The target is an OB-fold nucleic acid binding domain-containing protein from unclassified Bdellovibrionales.

Target sequence: MKASKLNVVTGILSPISWNTNNEVVEYSVYTDKDEDILLKGKNLDSNFRFFKNQKVKVSGNFLSSSSDLRVFQASRIEKSDDTV

Starting antibody Fv: VH: QVQLVQSGAEVKKPGSSVKVSCKASGGTSSTYRISWVRQAPGQGLEWMGWIYASVGITNYAQKFQGRVIITADESSNTAYMELNSLKSEDTAVYYCAKGLYIRDGNISYLAGRQIAIWGQGTMVTVSS VL: DIVLTQTPLSLPVSLGDQASISCRSSQSLLDSNGFTRLHWYLQKPGQSPKLLIYKVSNRFSGVPDRFSGSGSGTDFTLKISRVEAEDLGVYFCSQDLYFYLETFGAGTKLELK

Folding the sequences together gives this model.
Amino acid sequence: MKASKLNVVTGILSPISWNTNNEVVEYSVYTDKDEDILLKGKNLDSNFRFFKNQKVKVSGNFLSSSSDLRVFQASRIEKSDDTV
Amino acid sequence: QVQLVQSGAEVKKPGSSVKVSCKASGGTSSTYRISWVRQAPGQGLEWMGWIYASVGITNYAQKFQGRVIITADESSNTAYMELNSLKSEDTAVYYCAKGLYIRDGNISYLAGRQIAIWGQGTMVTVSS
Amino acid sequence: DIVLTQTPLSLPVSLGDQASISCRSSQSLLDSNGFTRLHWYLQKPGQSPKLLIYKVSNRFSGVPDRFSGSGSGTDFTLKISRVEAEDLGVYFCSQDLYFYLETFGAGTKLELK
Repeated sequence: MKASKLNVVTGILSPISWNTNNEVVEYSVYTDKDEDILLKGKNLDSNFRFFKNQKVKVSGNFLSSSSDLRVFQASRIEKSDDTV
Repeated sequence: QVQLVQSGAEVKKPGSSVKVSCKASGGTSSTYRISWVRQAPGQGLEWMGWIYASVGITNYAQKFQGRVIITADESSNTAYMELNSLKSEDTAVYYCAKGLYIRDGNISYLAGRQIAIWGQGTMVTVSS
Repeated sequence: DIVLTQTPLSLPVSLGDQASISCRSSQSLLDSNGFTRLHWYLQKPGQSPKLLIYKVSNRFSGVPDRFSGSGSGTDFTLKISRVEAEDLGVYFCSQDLYFYLETFGAGTKLELK
């Protein structure tokens, strides 16, 4: 069996949307190419809160893009090493 | 080249609302993120909020939370800023602005997410 | 909030002078990608602001090389090696370290003596 390869995006995990209780509901990865990539992955919300404003490596897949903001379906998130 | 063109000047009474439009035109009409910044006469610049037009995600500066509504109409490449419950201290020039980013791999990354392109400004005067 | 403090608030010059404008941040503007997110704008009378310098020291397209930026951490400087009449106006520093907290300095007016 061939396993699907995941894409990896690396950057700063940034809050970009809040609800009326000032809780973060949307995150992006801000890359070293000055790009914001919107993250989806509600099953990872606690991981997103934990890594807020830290440099992360996110594994997953790009969703089909019809907008100026690329969307990434996250499967896994981990802290990135600073050796970039 | 990309330009941001804003609606015309407005005179408003205290307690009313204003809605300023900002149309992106020229070049490759990319509306990545539109920011709104105001400037009271003789004063500095004050960030109000932004919208990612393509996904409708907004953020507002705490000072304006509850009074400002930023929206976008992607079909017309137009963003809007509505400020409610106007007071005399809301008299200002209102700017829309954006960074330069071209998704198709263009080299415009040099400008990045920082604001680089500004609209011409819309004077809103609040007086009785 | 990240506060940017500019000095001086007014800078009288003669044409041909060197000018130096300071911006101090209440906290470091260095992000984990290695960007220091401090930018400079010029607003000429009756005009919208224009980007001059981004990420401390990078000149925006079309900006003359007499403009230079420097600094690190919390202390930043904009220099103009030889002031020309077209350089007169108000200079603002700005920061966008976090998406939800964009701020500007109060401005420095560059004006003739």

All structures and outcomes here come from computational prediction, and none has been confirmed by experiment.

The first variant combines H:p.Tyr52Phe and L:p.Phe35Ile (H: and L: mark the antibody's heavy and light chains, unprefixed residues are the target's, and each chain is numbered sequentially). H:Tyr52 in CDR-H2 hydrogen-bonds to Asp36 and touches Leu69, while L:Phe35 in CDR-L1 rests against Tyr30, Asp32 and Asp34. Predicted binding is reduced, so the starting design remains the current lead. The model cannot place this variant reliably, and either the lost hydroxyl or the lost ring could be responsible.

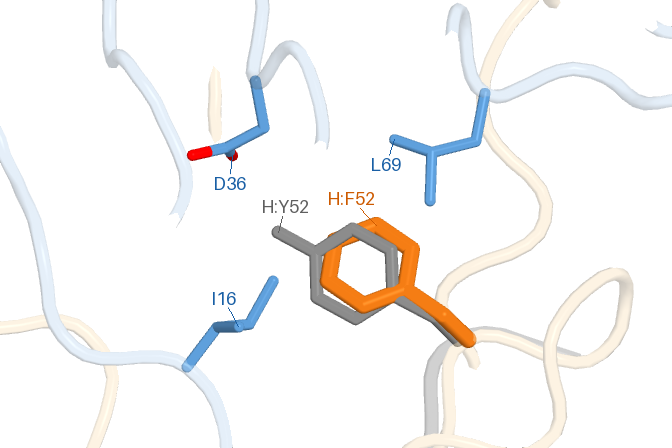
H:p.Tyr52Phe with Ile16, Asp36 and Leu69, showing the old side chain in gray, the new in orange and target residues in blue. Here and below, any dashes link polar atoms that lie close in one sampled model; the text goes by what most predictions agree on, which may be fewer bonds.

H:p.Tyr101Asn replaces a CDR-H3 ring that lies against Glu35. Predicted binding is improved, and this becomes the current lead. H:Asn101 makes no lasting target contact, but H:Arg113 gains a hydrogen bond to Ser14, while L:Phe99 leaves Asp36. The smaller residue may let the loop settle more favorably.

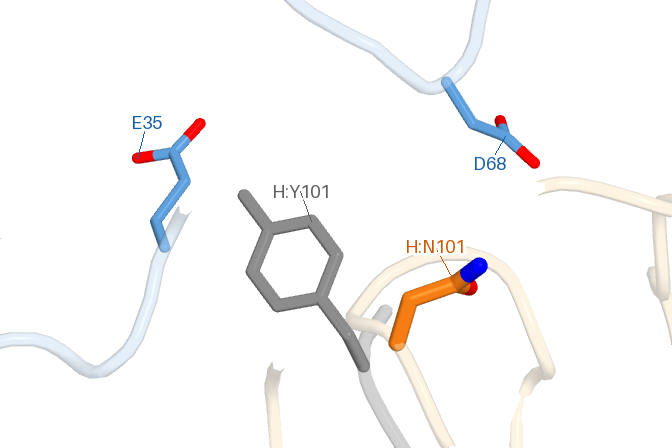
H:p.Tyr101Asn with Glu35 and Asp68.

The next variant joins H:p.Tyr32Gln and L:p.Lys55Ile to the reversion H:p.Asn101Tyr. H:Tyr32 in CDR-H1 touches Asp68 and Leu69, L:Lys55 in CDR-L2 grazes Asp34, and H:Asn101 has no stable partner. By the model, it is less likely to bind and is dropped. No dependable pose emerges, though undoing the previous gain plausibly contributes.

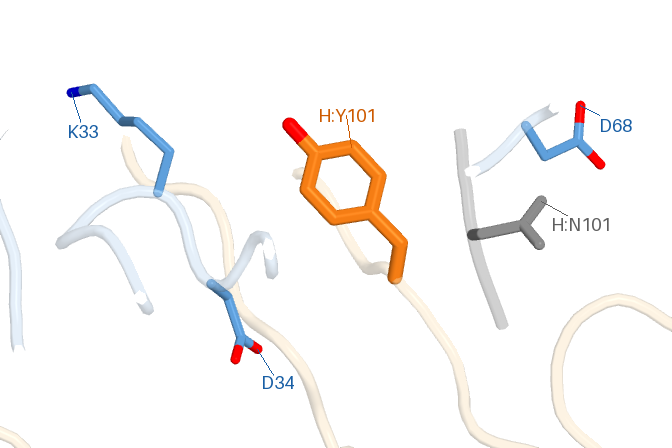
H:p.Asn101Tyr overlaid on the earlier pose, with Lys33, Asp34 and Asp68.

L:p.Ser32Leu, L:p.Phe99Ser and L:p.Leu101Arg come together. L:Ser32 in CDR-L1 contacts Ile12 and Lys55; in CDR-L3, L:Phe99 brushes Ser14 and L:Leu101 has no regular contact. Predicted binding improves, and all three are carried forward. L:Leu32 keeps the old contacts and adds Gln54, L:Ser99 hydrogen-bonds to the Pro15 backbone, and L:Arg101 stays unengaged. Both the broader packing and the new bond may help, but their effects cannot be separated.

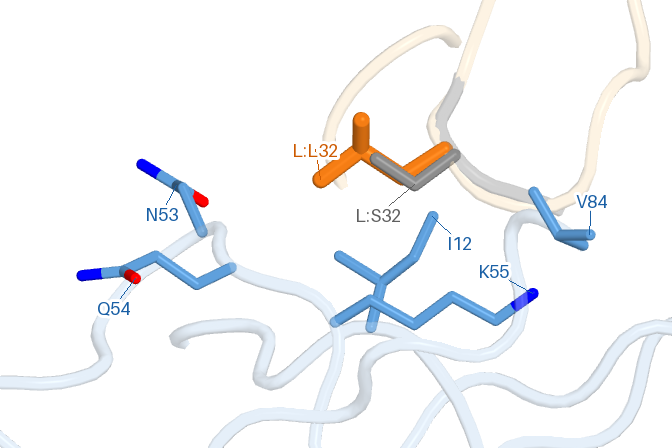
L:p.Ser32Leu with Ile12, Gln54 and Lys55.

H:p.Ile57Lys alters a CDR-H2 residue nestled against Ile16, Glu26 and Leu38. Predicted binding is reduced, and isoleucine stays. The lysine forms a salt bridge with Glu26 but loses both hydrophobic partners and approaches the positive Lys40. These costs probably outweigh the new ion pair.

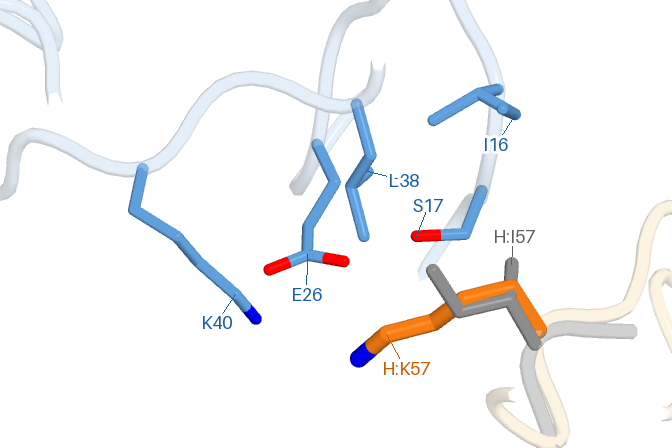
H:p.Ile57Lys with Ile16, Glu26, Leu38 and Lys40.

L:p.Tyr100Phe removes the hydroxyl from a CDR-L3 ring touching Pro15 and Trp18. Predicted binding is essentially unchanged, and the current lead stands. Phenylalanine retains Trp18 and trades Pro15 for Ile16. Elsewhere, H:Ser54 gains a hydrogen bond to Ser66 as H:Ser30 loses one to Asp68. The hydroxyl appears dispensable.

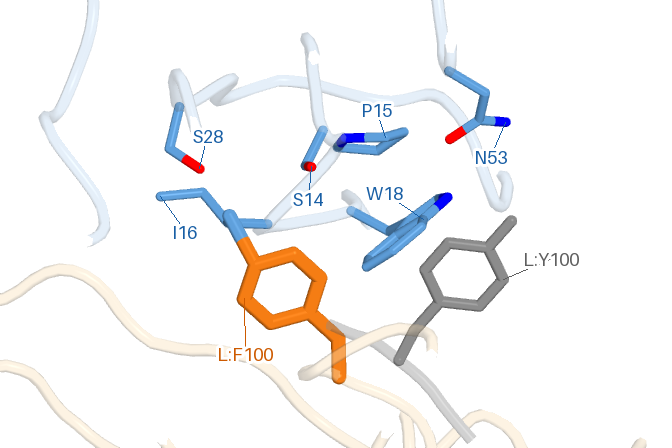
L:p.Tyr100Phe with Pro15, Ile16 and Trp18.

H:p.Asn59Thr changes a CDR-H2 residue that also leans on Trp18. The model finds the variant about as likely to bind, and it is not adopted. Threonine makes the same contact, suggesting that either small polar side chain fits beside the indole.

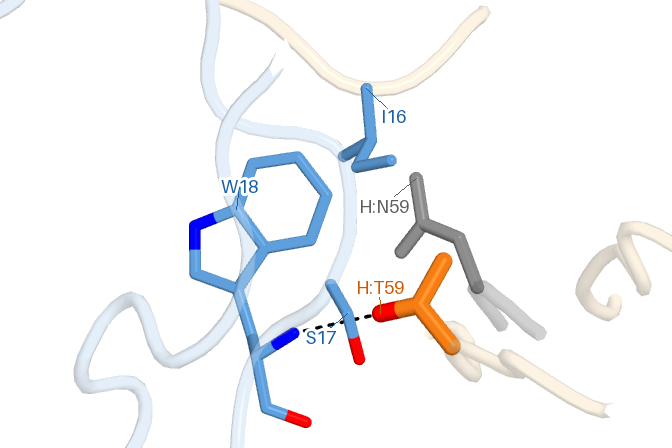
H:p.Asn59Thr with Ile16, Ser17 and Trp18.

Next come H:p.Arg103Glu, L:p.Asn33His and L:p.Phe35His. H:Arg103 in CDR-H3 touches Lys33 and forms a salt bridge with Glu35. In CDR-L1, L:Asn33 contacts Ile12 and Asp32 and hydrogen-bonds to the backbone of Tyr30 and Thr31, while L:Phe35 rests on Asp32. Predicted binding holds about level, and none is kept. H:Glu103 disengages and L:His35 only skims the target, but L:His33 preserves both backbone bonds and adds one to Asp32. Gains and losses may cancel.

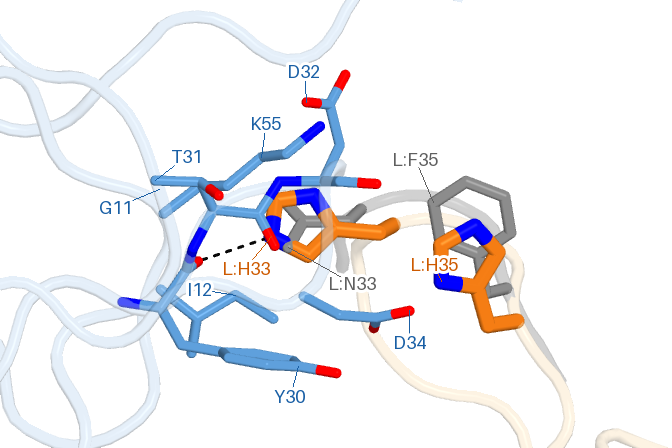
L:p.Asn33His and L:p.Phe35His with Ile12, Tyr30, Thr31, Asp32 and Asp34.

Another variant carries H:p.Tyr109Ala, L:p.Asn33Asp and L:p.Tyr100Ala. H:Tyr109 in CDR-H3 just reaches Asp68, L:Asn33 holds the Tyr30 and Thr31 backbone, and L:Tyr100 covers Pro15 and Trp18. Predicted binding is sharply reduced, and the variant is discarded. Its pose is uncertain. Removing two rings and placing a negative charge near Asp32 are both plausible causes.

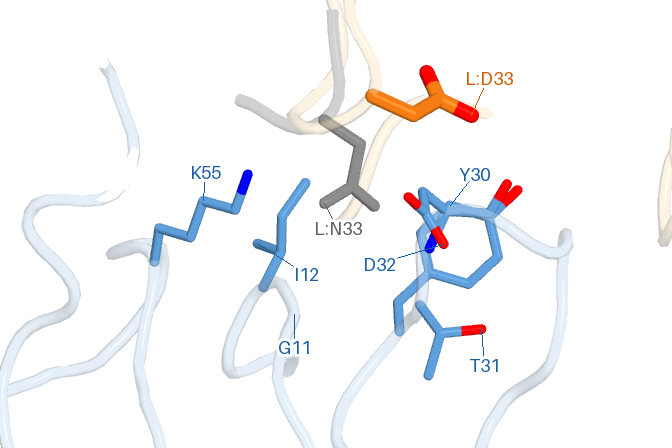
L:p.Asn33Asp overlaid on the earlier pose, with Tyr30, Thr31 and Asp32.

H:p.Tyr32Gln is paired with H:p.Gly112Asp. H:Tyr32 now lightly touches Asp68 and Leu69, and H:Gly112 in CDR-H3 grazes Asp34. The model rates the pair less likely to bind, so neither is retained. H:Gln32 still brushes Asp68, while H:Asp112 sits near the equally negative Asp34, and neighboring H:Arg113 loses its bond to Ser14. Repulsion may disturb the loop, although the glutamine could also contribute.

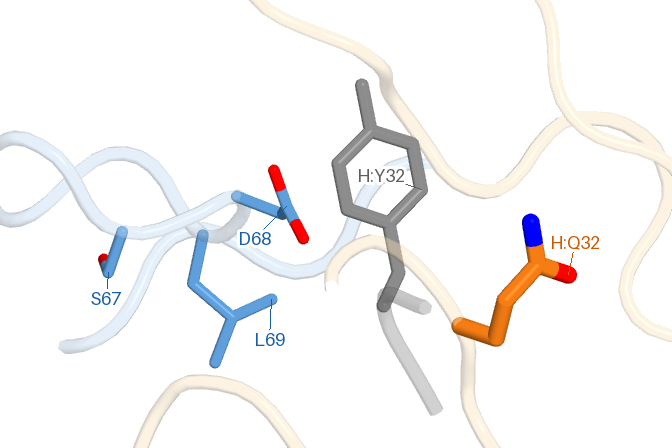
H:p.Tyr32Gln with Ser67, Asp68 and Leu69.

H:p.Arg113Ser accompanies L:p.Asn33Arg. H:Arg113 in CDR-H3 hydrogen-bonds to Ser14, lies against Tyr30 and forms a salt bridge with Asp36; L:Asn33 bonds to the Tyr30 and Thr31 backbone. By the model, this variant is far less likely to bind, and the current lead stays. No trustworthy pose results. Serine is probably too short to replace the arginine's contacts, and L:Arg33 may fit poorly against the backbone.

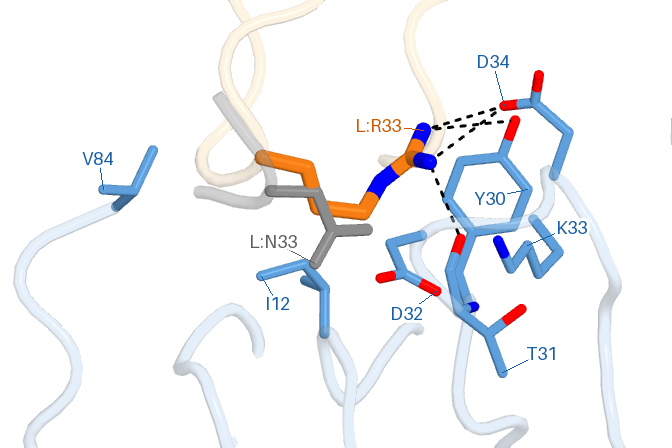
L:p.Asn33Arg with Ile12, Tyr30, Thr31 and Asp32.

H:p.Arg103Ile and L:p.Leu32Asn replace, respectively, the partner of Lys33 and Glu35 and the leucine against Ile12, Gln54 and Lys55. Predicted binding is about the same, and neither goes forward. H:Ile103 has no consistent contact, while L:Asn32 keeps Ile12 and bonds to the Asn53 backbone. That bond may offset lost packing, and the Glu35 salt bridge again looks optional.

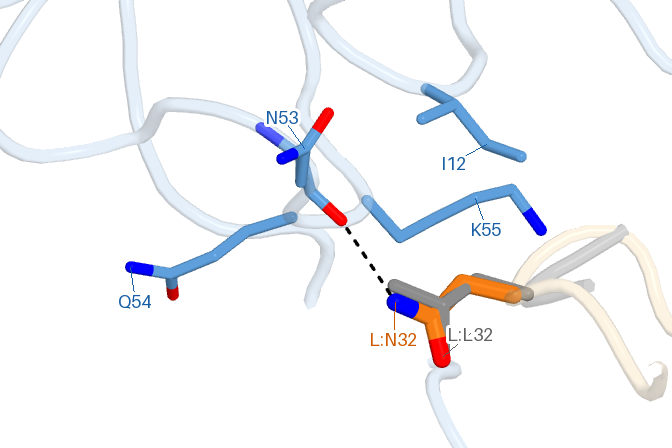
L:p.Leu32Asn with Ile12, Asn53, Gln54 and Lys55.

H:p.Asn59Ser and L:p.Asn33Asp change the asparagines that meet Trp18 and the Tyr30–Thr31 backbone, respectively. Predicted binding is reduced, and the pair is set aside. H:Ser59 still touches Trp18, but L:Asp33 loses both backbone bonds. Aspartate is the likelier cause, since its side chain cannot donate hydrogen bonds as asparagine and histidine can, and it brings negative charge to an acidic region.

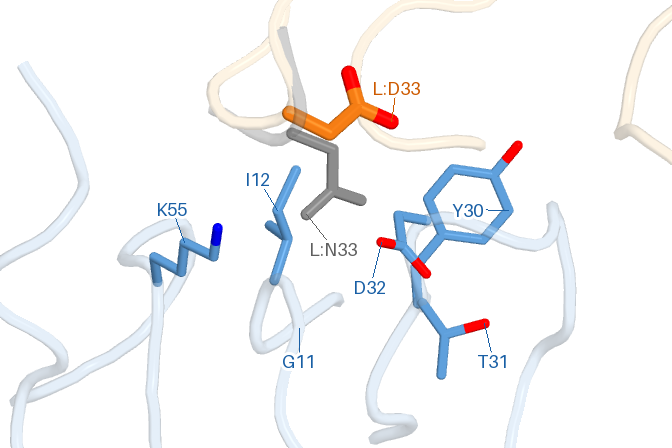
L:p.Asn33Asp with Ile12, Tyr30, Thr31 and Asp32.

H:p.Tyr52His is tried with H:p.Arg103Ala. The tyrosine bonds to Asp36 and touches Leu69, and the arginine meets Lys33 and Glu35. Binding is less likely by the model, leaving the current lead in place. H:His52 keeps only Leu69, and H:Ala103 loses contact. Because other H:Arg103 replacements are tolerated, suspicion falls on losing Asp36 without compensation, though this is not isolated.

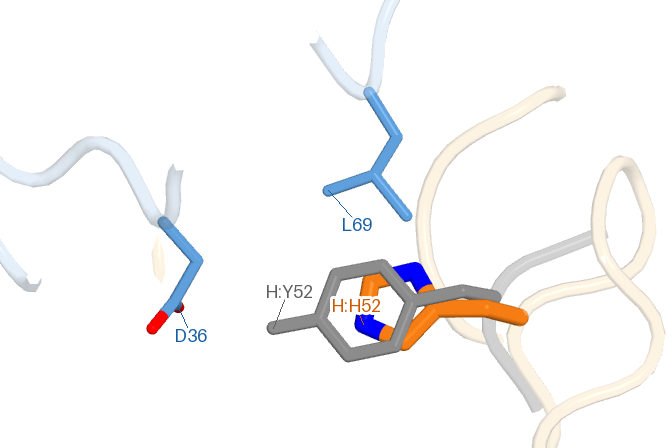
H:p.Tyr52His with Asp36 and Leu69.

The following variant has H:p.Thr58Lys and L:p.Phe35Lys. H:Thr58 in CDR-H2 bonds through its backbone to Ser17, and L:Phe35 lies on Asp32. Predicted binding is improved, and both lysines enter the current lead. H:Lys58 only skims Ile16, Ser17 and Trp18, whereas L:Lys35 hydrogen-bonds to the Asp32 backbone. Positive charge may suit that acidic stretch, but neither substitution can be credited alone.

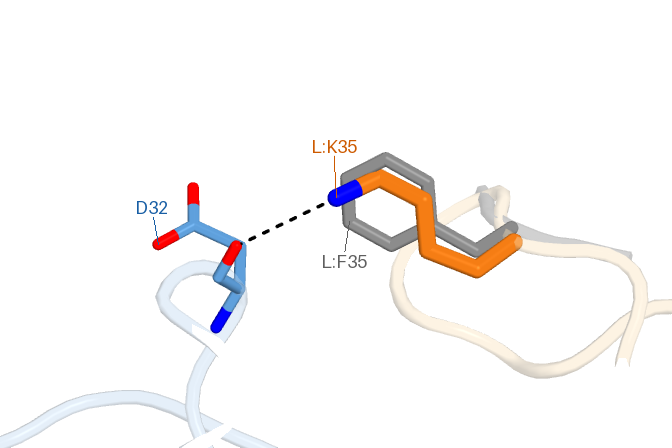
L:p.Phe35Lys with Asp32.

H:p.Tyr52Leu and H:p.Lys58Arg both fall in CDR-H2, where the tyrosine touches Ile16 and Leu69 and bonds to Asp36, and the lysine brushes Ile16 through Trp18. Predicted binding is effectively unchanged, and neither is adopted. H:Leu52 retains Ile16 and H:Arg58 grazes Ser17. H:Arg33 gains a salt bridge with Asp36, which may make up for the tyrosine's lost bond.

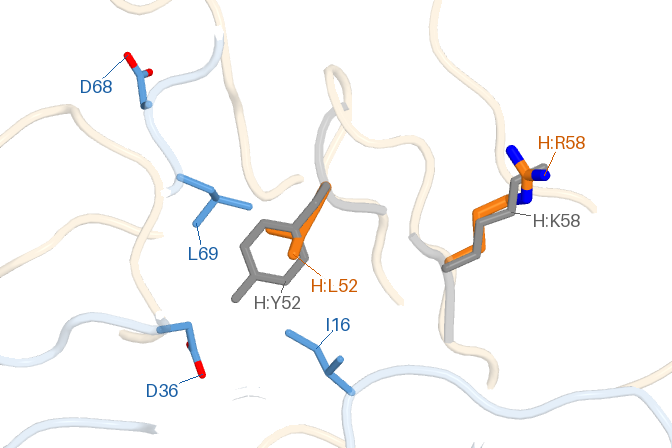
H:p.Tyr52Leu and H:p.Lys58Arg with Ile16, Asp36, Asp68 and Leu69.

H:p.Leu100Arg is combined with L:p.Arg37His. H:Leu100 in CDR-H3 just reaches Asp34, while L:Arg37 in CDR-L1 hydrogen-bonds to Tyr30 and forms a salt bridge with Asp34. The model finds this variant more likely to bind, and it becomes the current lead. H:Arg100 still only grazes Asp34, and L:His37 gives up both polar interactions to rest against Tyr30. Meanwhile, H:Ile102 meets Glu35, L:Lys35 settles on Asp32, and the H:Arg113 backbone bonds to Asp34. The substituted residues' own contacts do not explain the gain, which may come from these surrounding adjustments.

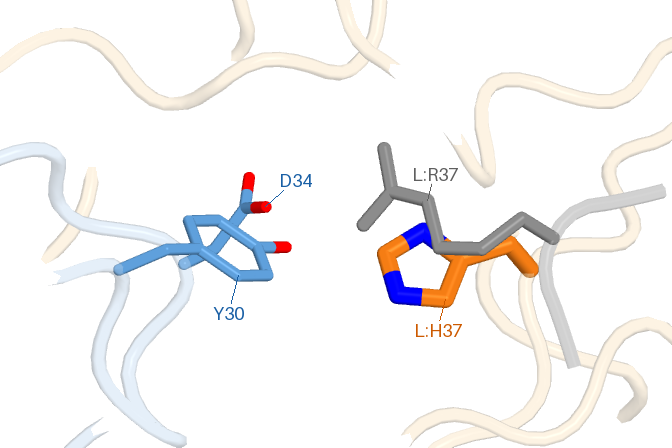
L:p.Arg37His with Tyr30 and Asp34.

This last lead is the best design overall, carrying H:p.Thr58Lys, H:p.Leu100Arg, H:p.Tyr101Asn, L:p.Ser32Leu, L:p.Phe35Lys, L:p.Arg37His, L:p.Phe99Ser and L:p.Leu101Arg. Its predicted binding is greatly improved over the start, with moderate confidence in the modelled interface.

Final sequence: VH: QVQLVQSGAEVKKPGSSVKVSCKASGGTSSTYRISWVRQAPGQGLEWMGWIYASVGIKNYAQKFQGRVIITADESSNTAYMELNSLKSEDTAVYYCAKGRNIRDGNISYLAGRQIAIWGQGTMVTVSS VL: DIVLTQTPLSLPVSLGDQASISCRSSQSLLDLNGKTHLHWYLQKPGQSPKLLIYKVSNRFSGVPDRFSGSGSGTDFTLKISRVEAEDLGVYFCSQDLYSYRETFGAGTKLELK

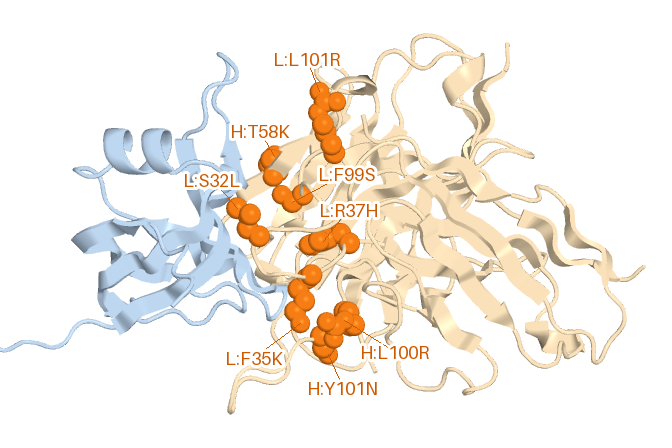
The final complex, with the target in pale blue, the antibody in pale orange and side chains that differ from the start as orange spheres.

The predictions favor a binder that meets the acidic stretch from Asp32 to Asp36 with hydrogen-bond donors and well-placed positive charge. H:Arg113 appears central, reaching Ser14, Tyr30, Asp34 and Asp36, with support from L:Lys35 and L:Lys55. A compact donor, L:Asn33 or histidine, suits the Tyr30 and Thr31 backbone. H:Tyr52 gives Asp36 another partner and seems replaceable when a different residue takes over that role. Not every salt bridge is needed, since those of H:Arg103 and L:Arg37 disappear in variants that fare as well or better.

Around this polar center, the model favors hydrophobic packing by H:Trp50 on Ile16 and by H:Ile57 on Ile16 and Leu38. Trp18 accepts a ring, L:Tyr100 or phenylalanine, alongside a small polar residue such as H:Asn59. L:Leu32 covers Ile12, though asparagine appears tolerated, and H:Asn101 is preferred to tyrosine. The predictions argue against lysine in place of H:Ile57 and, on the less direct evidence of combined substitutions, against aspartate or arginine at L:Asn33, aspartate at H:Gly112, and small replacements for H:Arg113 or L:Tyr100.